Interviewer: What is the target?

Designer: The S4 RNA-binding domain of tyrosine-tRNA ligase from Lactobacillus acidophilus. The site lies mainly on its beta strands, with nearby loops and a little of a helix.

Interviewer: The target sequence is: KNIVDFLVDTKIEPSKRQAREDVKNGAIYVNGDREQSVDFEVDPSSAFDGKYVIIRKGKRKYTLVTI

The starting binder, a nanobody, is: EVQLVESGGGLVQAGDSLRLSCTASGRTSSILLVAWFRQAPGKEREFVSVIFIKLGFTDYADSVRGRFSISADSAKNTVYLQMNSLKPEDTAVYYCAVGLSSGEDQPITLNQLEHWGQGTQVTVSS

Co-folded model of the target and the binder:
């Protein structure tokens, strides 16, 4: 739910420390929108059909996550 | 087992539009995304645009954002790249490539896609 926990639980990030850094540095995009708040919540309202979230890390690494 | 054919390239003048097509055949049900790349003479292949087929999510390289539009027609197994306001620097061979679903939440790195078309030439004269 929290973006940091979400990124670690889905293995997009290897640790909470790295996840916080990448969010703060602007490397993380949720459904195309850059998210720089470590307090951002990933929930069904931010998902396609309430089920799918697309995470971009950097410029070209995409992960489709089923929630 | 997936085959991709690009079409729609040609010679146009700066400011013109072209629409490229990427038609998939074979076992297309596993296609998660389609991406367009281009390669100009003497340059490395570069990302242009991507669409996640069933979700309609799209993204673009900064150099084409606002000018190019990617879309899909699932009934025809075809993805389109509408290219407007073309510039001489858009001259390249344009390739489509697909990312296939593995059934898990695994990253897809666009530079490591394994299924590519043969490309279609776009030439924009000044």
């Amino acid at each position: 739910k929290n973006i940091v926990d979400f990124l670690v639980d889905t293995k997009i990030e290897p640790s909470k420390r790295q996840a916080r850094e990448d969010v703060k540095n602007g490397a993380i995009y949720v459904n195309g929108d850059r998210e720089q708040s470590v307090d951002f919540e990933v929930d069904p309202s931010s998902a396609f059909d309430g089920k799918y979230v697309i995470i971009r890390k950097g410029k070209r690494k995409y992960t489709l996550v089923t929630i | 087992e997936v085959q991709l054919v690009e079409s729609g390239g040609g010679l146009v003048q700066a400011g013109d539009s072209l629409r490229l097509s990427c038609t998939a055949s074979g076992r297309t049900s596993s296609i998660l995304l389609v991406a367009w790349f281009r390669q100009a003479p003497g340059k490395e292949r570069e990302f242009v645009s991507v669409i996640f087929i069933k979700l309609g999510f799209t993204d673009y390289a900064d150099s084409v954002r606002g000018r190019f539009s990617i879309s899909a027609d699932s009934a025809k197994n075809t993805v389109y790249l509408q290219m407007n306001s073309l510039k001489p620097e858009d001259t390249a061979v344009y390739y489509c490539a697909v990312g296939l679903s593995s059934g898990e939440d695994q990253p897809i790195t666009l530079n490591q896609l394994e299924h590519w078309g043969q490309g279609t030439q776009v030439t924009v004269s000044s």

How should we read the results?

Designer: Every structure, and every gain, loss or tie, is computed rather than measured. Each mutant is compared with the parent, the best design so far. Numbering runs sequentially along each chain, without an antibody scheme.

Interviewer: Take F to E at position 57 and P to D at 107.

Designer: The binder's F57, in CDR2, lies against target N31, G32, F48 and I54, while P107, in CDR3, touches target K61. The mutant ranks worse, with no reliable pose. Charge may suit the partly greasy patch under 57 poorly, but either mutation could be responsible.

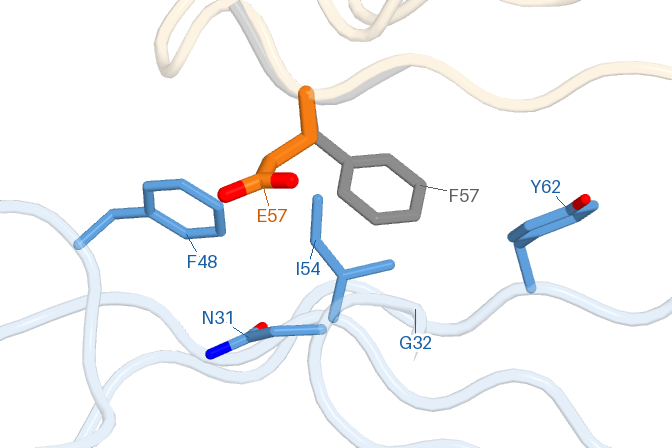
F to E at 57, overlaid on the parent's pose near target N31, G32, F48, I54 and Y62, with the old side chain gray, the new orange and target residues blue. These views use one predicted model apiece and draw its polar contacts as dashes; the discussion ignores those that don't recur across predictions.

Interviewer: What about V to P at 50, D to W at 59, P to S at 107 and I to Y at 108?

Designer: V50 touches target Y62, D59 hydrogen-bonds to it and forms a salt bridge with target R56, P107 meets K61, and I108 pairs with Y62's backbone. This ranks worse and has no dependable placement. Tryptophan cannot keep the salt bridge, and proline may distort its strand.

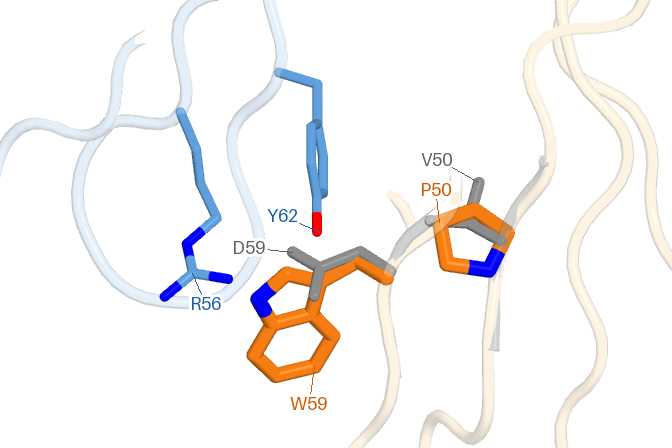
D to W at 59 and V to P at 50, overlaid on the parent's pose near target R56 and Y62.

Interviewer: And L to F at 110 with N to Y at 111?

Designer: L110 bonds backbone to backbone with target R60 and leans on Y62, while N111 grazes R60. The pair ranks worse, and its pose is uncertain. Adjacent rings may crowd this end of CDR3.

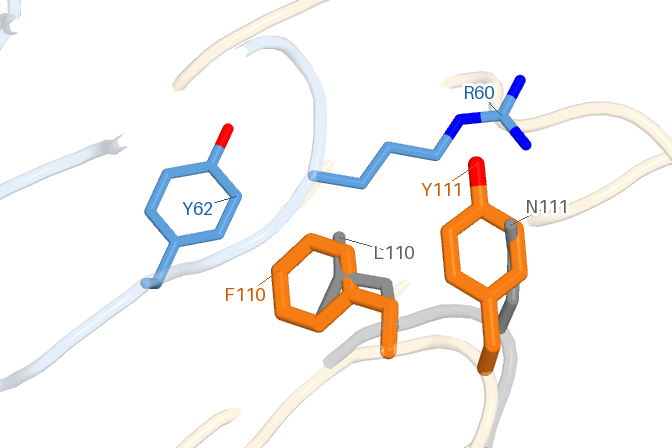
L to F at 110 and N to Y at 111, overlaid on the parent's pose near target R60 and Y62.

Interviewer: How does F to L at 57 fare with T to D at 109?

Designer: F57 covers the patch around target F48, and T109 brushes target R60 and K61. It ranks worse. L57 keeps N31 and I54 but loses G32 and F48, and D109 only skims Y62. The smaller leucine probably covers too little.

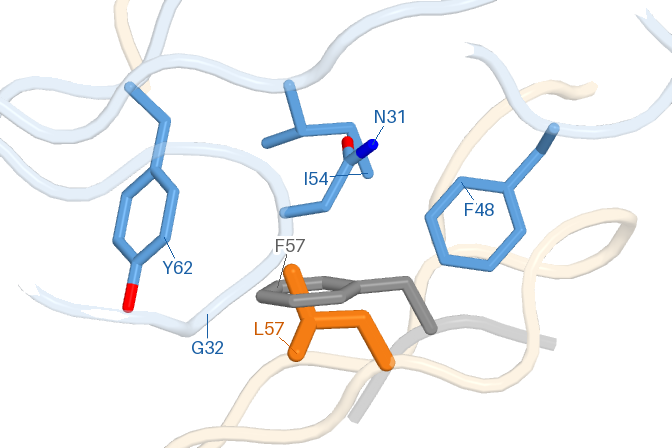
F to L at 57, with target N31, G32, F48, I54 and Y62.

Interviewer: Consider P to H at 107 and N to D at 111.

Designer: P107 rests on target K61, and N111 hardly reaches R60. The mutant ranks better and becomes the parent. H107 hydrogen-bonds to target T63 and the backbone of T10, and nestles against K11 and I12. D111 forms a salt bridge with R60, and the binder's Q106 gains a backbone bond with target L64. Both mutations plausibly help, one adding a polar ring and the other a complementary charge.

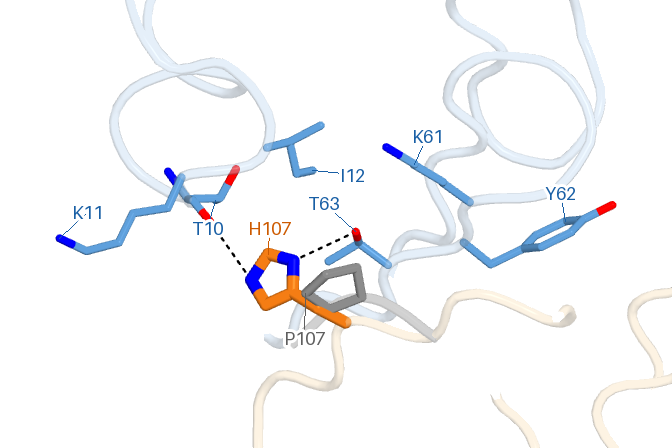
P to H at 107, with target T10, K11, I12, K61, Y62 and T63.

Interviewer: What happens with F to T at 57 and L to W at 110?

Designer: In this parent F57 also reaches target Y62, and L110 still meets R60 and Y62. The result ranks far worse, without a trustworthy pose. Threonine may be too small for its patch, or tryptophan too large for its space.

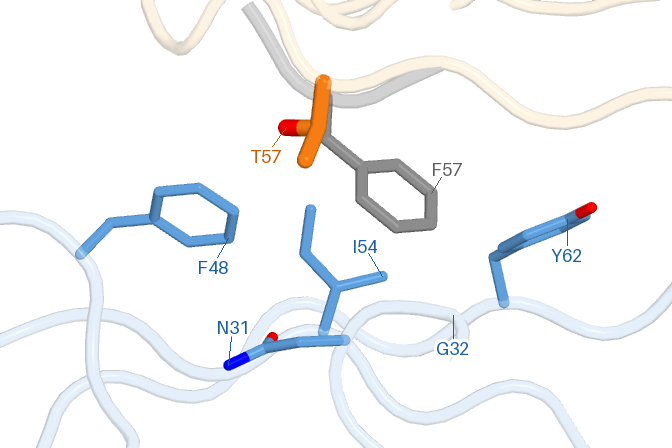
F to T at 57, overlaid on the parent's pose near target N31, G32, F48, I54 and Y62.

Interviewer: Suppose we make D to G at 105 and L to G at 110.

Designer: D105 touches target V65 and hydrogen-bonds to T66's backbone, and L110 sits at the other end of that stretch, on R60 and Y62. This ranks far worse, and the binder has no convincing position. Glycines remove side-chain contacts and probably loosen the loop.

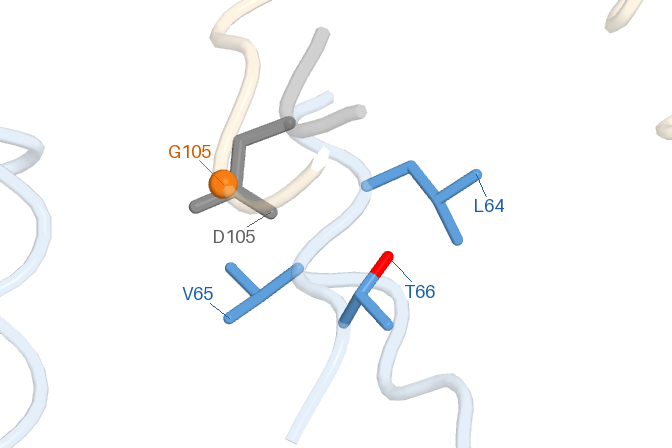
D to G at 105, with target L64, V65 and T66.

Interviewer: And L to R at 32 with V to K at 50?

Designer: L32, in CDR1, contacts target L64, and V50 contacts Y62. The mutant ranks far worse, with its docking unresolved. Long, charged side chains likely fit badly against these nonpolar surfaces, especially on a target already carrying positive charges nearby.

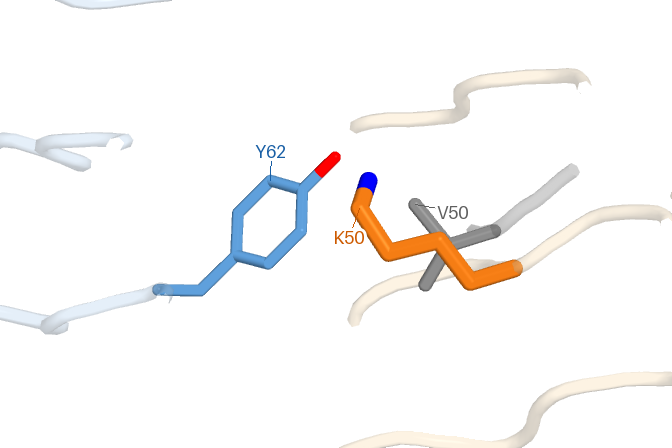
V to K at 50, with target Y62.

Interviewer: What of L to I at 32 and F to H at 52?

Designer: L32 meets target L64, while the binder's F52 lies against target I54 and Y62. It ranks far worse and yields no reliable complex. I suspect the polar histidine on a hydrophobic patch, though isoleucine's different branching could matter too.

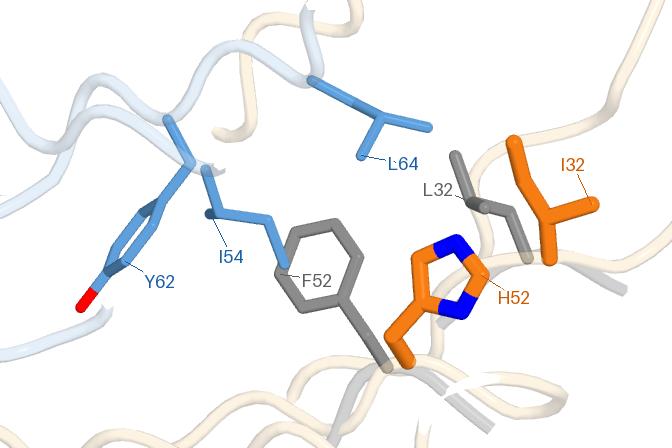
F to H at 52 and L to I at 32, with target I54, Y62 and L64.

Interviewer: Take D to K at 59, D to Y at 105, Q to H at 106 and D to E at 111.

Designer: D59 and D111 form salt bridges with target R56 and R60, D105 meets V65 and T66, and Q106 pairs with L64. Together the mutations rank far worse, leaving the pose in doubt. Lysine at 59 would turn attraction to R56 into repulsion, one possible cause.

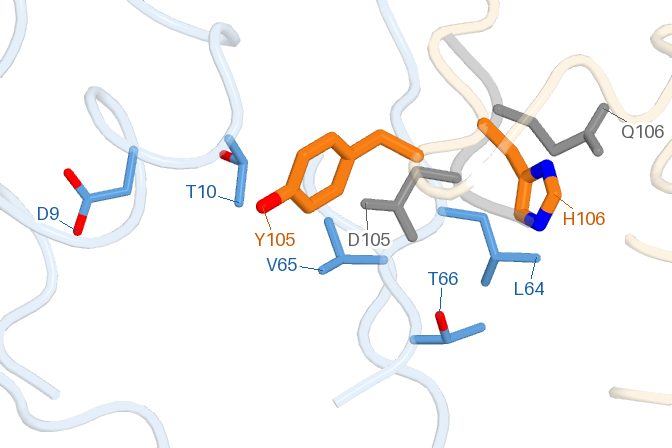
D to Y at 105 and Q to H at 106, with target D9, T10, L64, V65 and T66.

Interviewer: How about L to Y at 32, F to Y at both 52 and 57, and D to G at 105?

Designer: The first three cover the target surface around L64, I54, Y62 and F48, and D105 holds V65 and T66. This ranks far worse, with no credible pose. Burying hydroxyls may be costly, but the glycine could also be at fault.

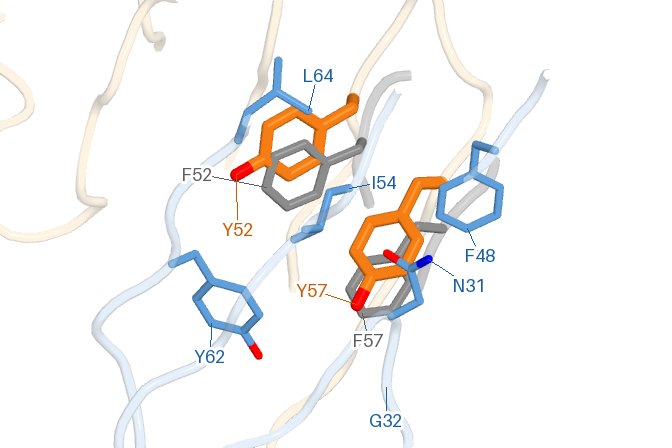
F to Y at 57 and 52, with target N31, G32, F48, I54, Y62 and L64.

Interviewer: And T to D at 109 alone?

Designer: T109 now lies against target K61. The mutant ranks better and is carried forward. D109 keeps that contact, although the binder's L32 and V50 lose theirs and D105 loses its bond to T66. The contacts don't explain the gain, but an acid near K61 and R60 may be electrostatically favorable. That points toward leucine at 57 in the earlier pairing, although the parent differs.

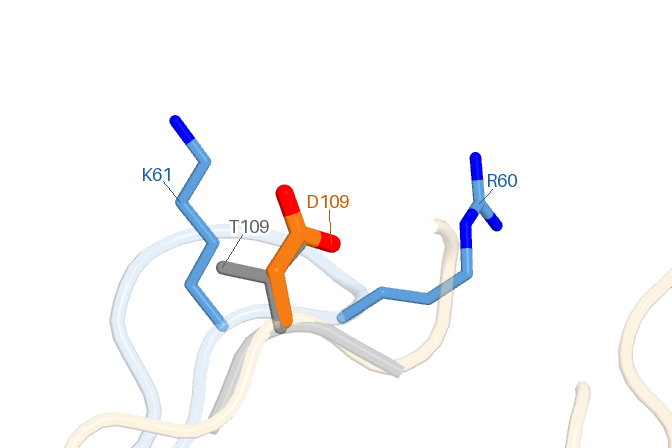
T to D at 109, with target R60 and K61.

Interviewer: What about G to D at 99 and E to G at 104?

Designer: Neither CDR3 residue has a lasting contact with the target. The pair ranks better, giving a new parent. D99 still makes none, and G104 just grazes target L64. However, D105 now hydrogen-bonds to target T66, including its backbone, and I108 settles against Y62, while D109 leaves K61. The effect seems indirect, perhaps through the loop's shape.

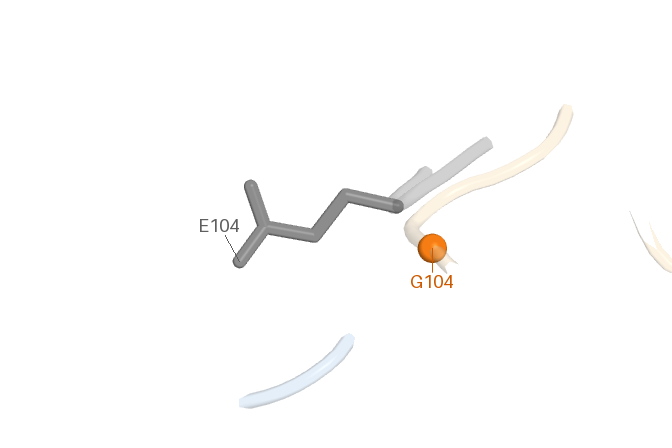
E to G at 104, with no target residue close enough to draw.

Interviewer: Consider I to V at 53, S to Y at 101, S to R at 102 and D to T at 105.

Designer: Of these, only D105 steadily touches the target, at V65 and T66. This mutant ranks better, and all four mutations are kept. Y101 lies on target L64, the binder's L32 returns there, and G104's backbone bonds to T66. T105 retains V65 and the bond to T66's backbone, while V53 and R102 make no steady contact. Fuller coverage of L64 may help, though no mutation is isolated.

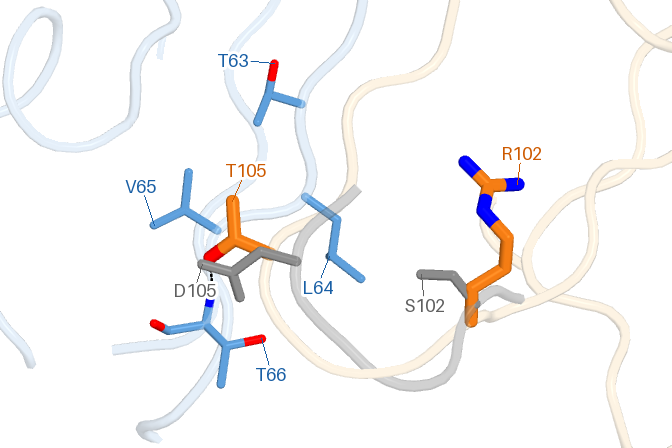
D to T at 105 and S to R at 102, with target T63, L64, V65 and T66.

Interviewer: And L to F at 110 by itself?

Designer: L110 touches target R60 and Y62 and bonds to R60's backbone. The mutant ranks about the same, so leucine stays. F110 touches both but loses the backbone bond. The binder's F47 and V50 gain contact with Y62 as F57 loses it, so the changes may cancel.

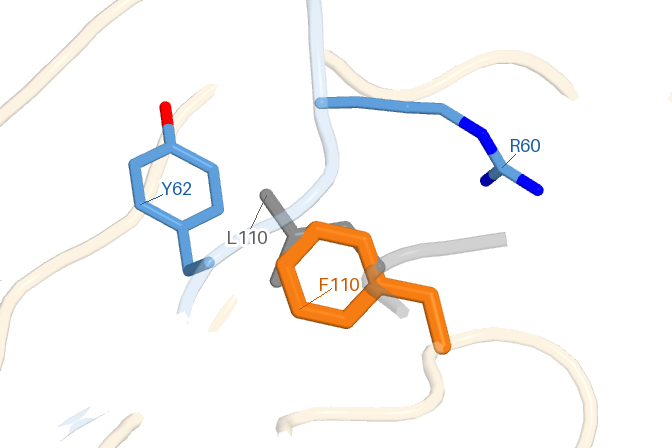
L to F at 110, with target R60 and Y62.

Interviewer: What follows from Y to M at 101, G to Y at 104, H to Q at 107 and I to F at 108?

Designer: Y101 covers target L64, G104 bonds to T66, H107 engages T10, I12 and T63, and I108 pairs with Y62. It ranks far worse. M101 and F108 keep their partners and Y104 adds contact with T66, but T105 loses its bond there. Q107 merely touches T63, so losing histidine's hydrogen bonds is a likely contributor.

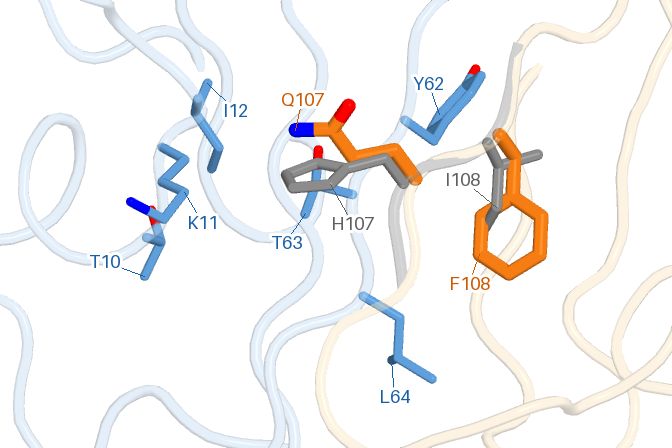
H to Q at 107 and I to F at 108, with target T10, K11, I12, Y62, T63 and L64.

Interviewer: And T to W at 105 with Q to W at 106?

Designer: T105 meets target V65 and T66's backbone, and Q106 pairs with L64. The mutant ranks far worse. W105 reaches T10, K11 and V65, and W106 keeps its pairing, but the hydrogen bonds from 104 and 105 to T66 vanish. The binder's L32 also leaves L64, and L55 leaves F48. The bulky rings probably shift the fit.

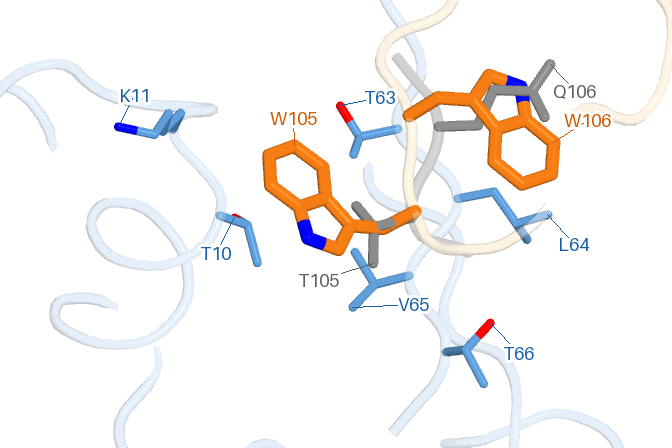
T to W at 105 and Q to W at 106, with target T10, K11, T63, L64, V65 and T66.

Interviewer: Which design comes out on top?

Designer: The parent that gains V53, Y101, R102 and T105, on top of D99, G104, H107, D109 and D111. It ranks far better than the start, with a confidently predicted interface in which D109 forms a salt bridge with target K61. Its sequence is: EVQLVESGGGLVQAGDSLRLSCTASGRTSSILLVAWFRQAPGKEREFVSVIFVKLGFTDYADSVRGRFSISADSAKNTVYLQMNSLKPEDTAVYYCAVDLYRGGTQHIDLDQLEHWGQGTQVTVSS

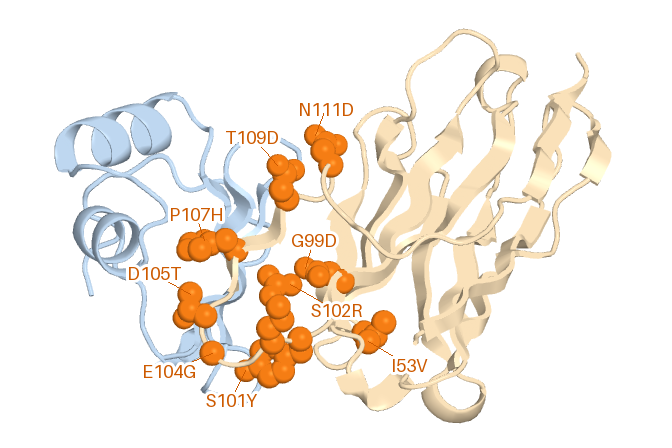
The final complex, with the target pale blue, the binder pale orange and side chains that differ from the start as orange spheres.

Interviewer: So what does this target want from a binder?

Designer: The predictions favor a CDR3 running alongside the target's strand, with binder positions 106, 108 and 110 pairing with the backbones of L64, Y62 and R60. They favor histidine at 107 to reach T10 and T63, compact residues at 104 and 105 beside T66, and aspartates at 59, 109 and 111 facing R56, K61 and R60.

The target's hydrophobic surface suits phenylalanines at binder positions 52 and 57, leucines at 32 and 55, tyrosine at 101, and leucine or phenylalanine at 110. The predictions argue against charged or polar replacements over that surface, shrinking 57, a positive charge at 59, paired glycines at 105 and 110, and paired tryptophans at 105 and 106. Most of these lessons come from combined mutations, so they are less certain for any single position.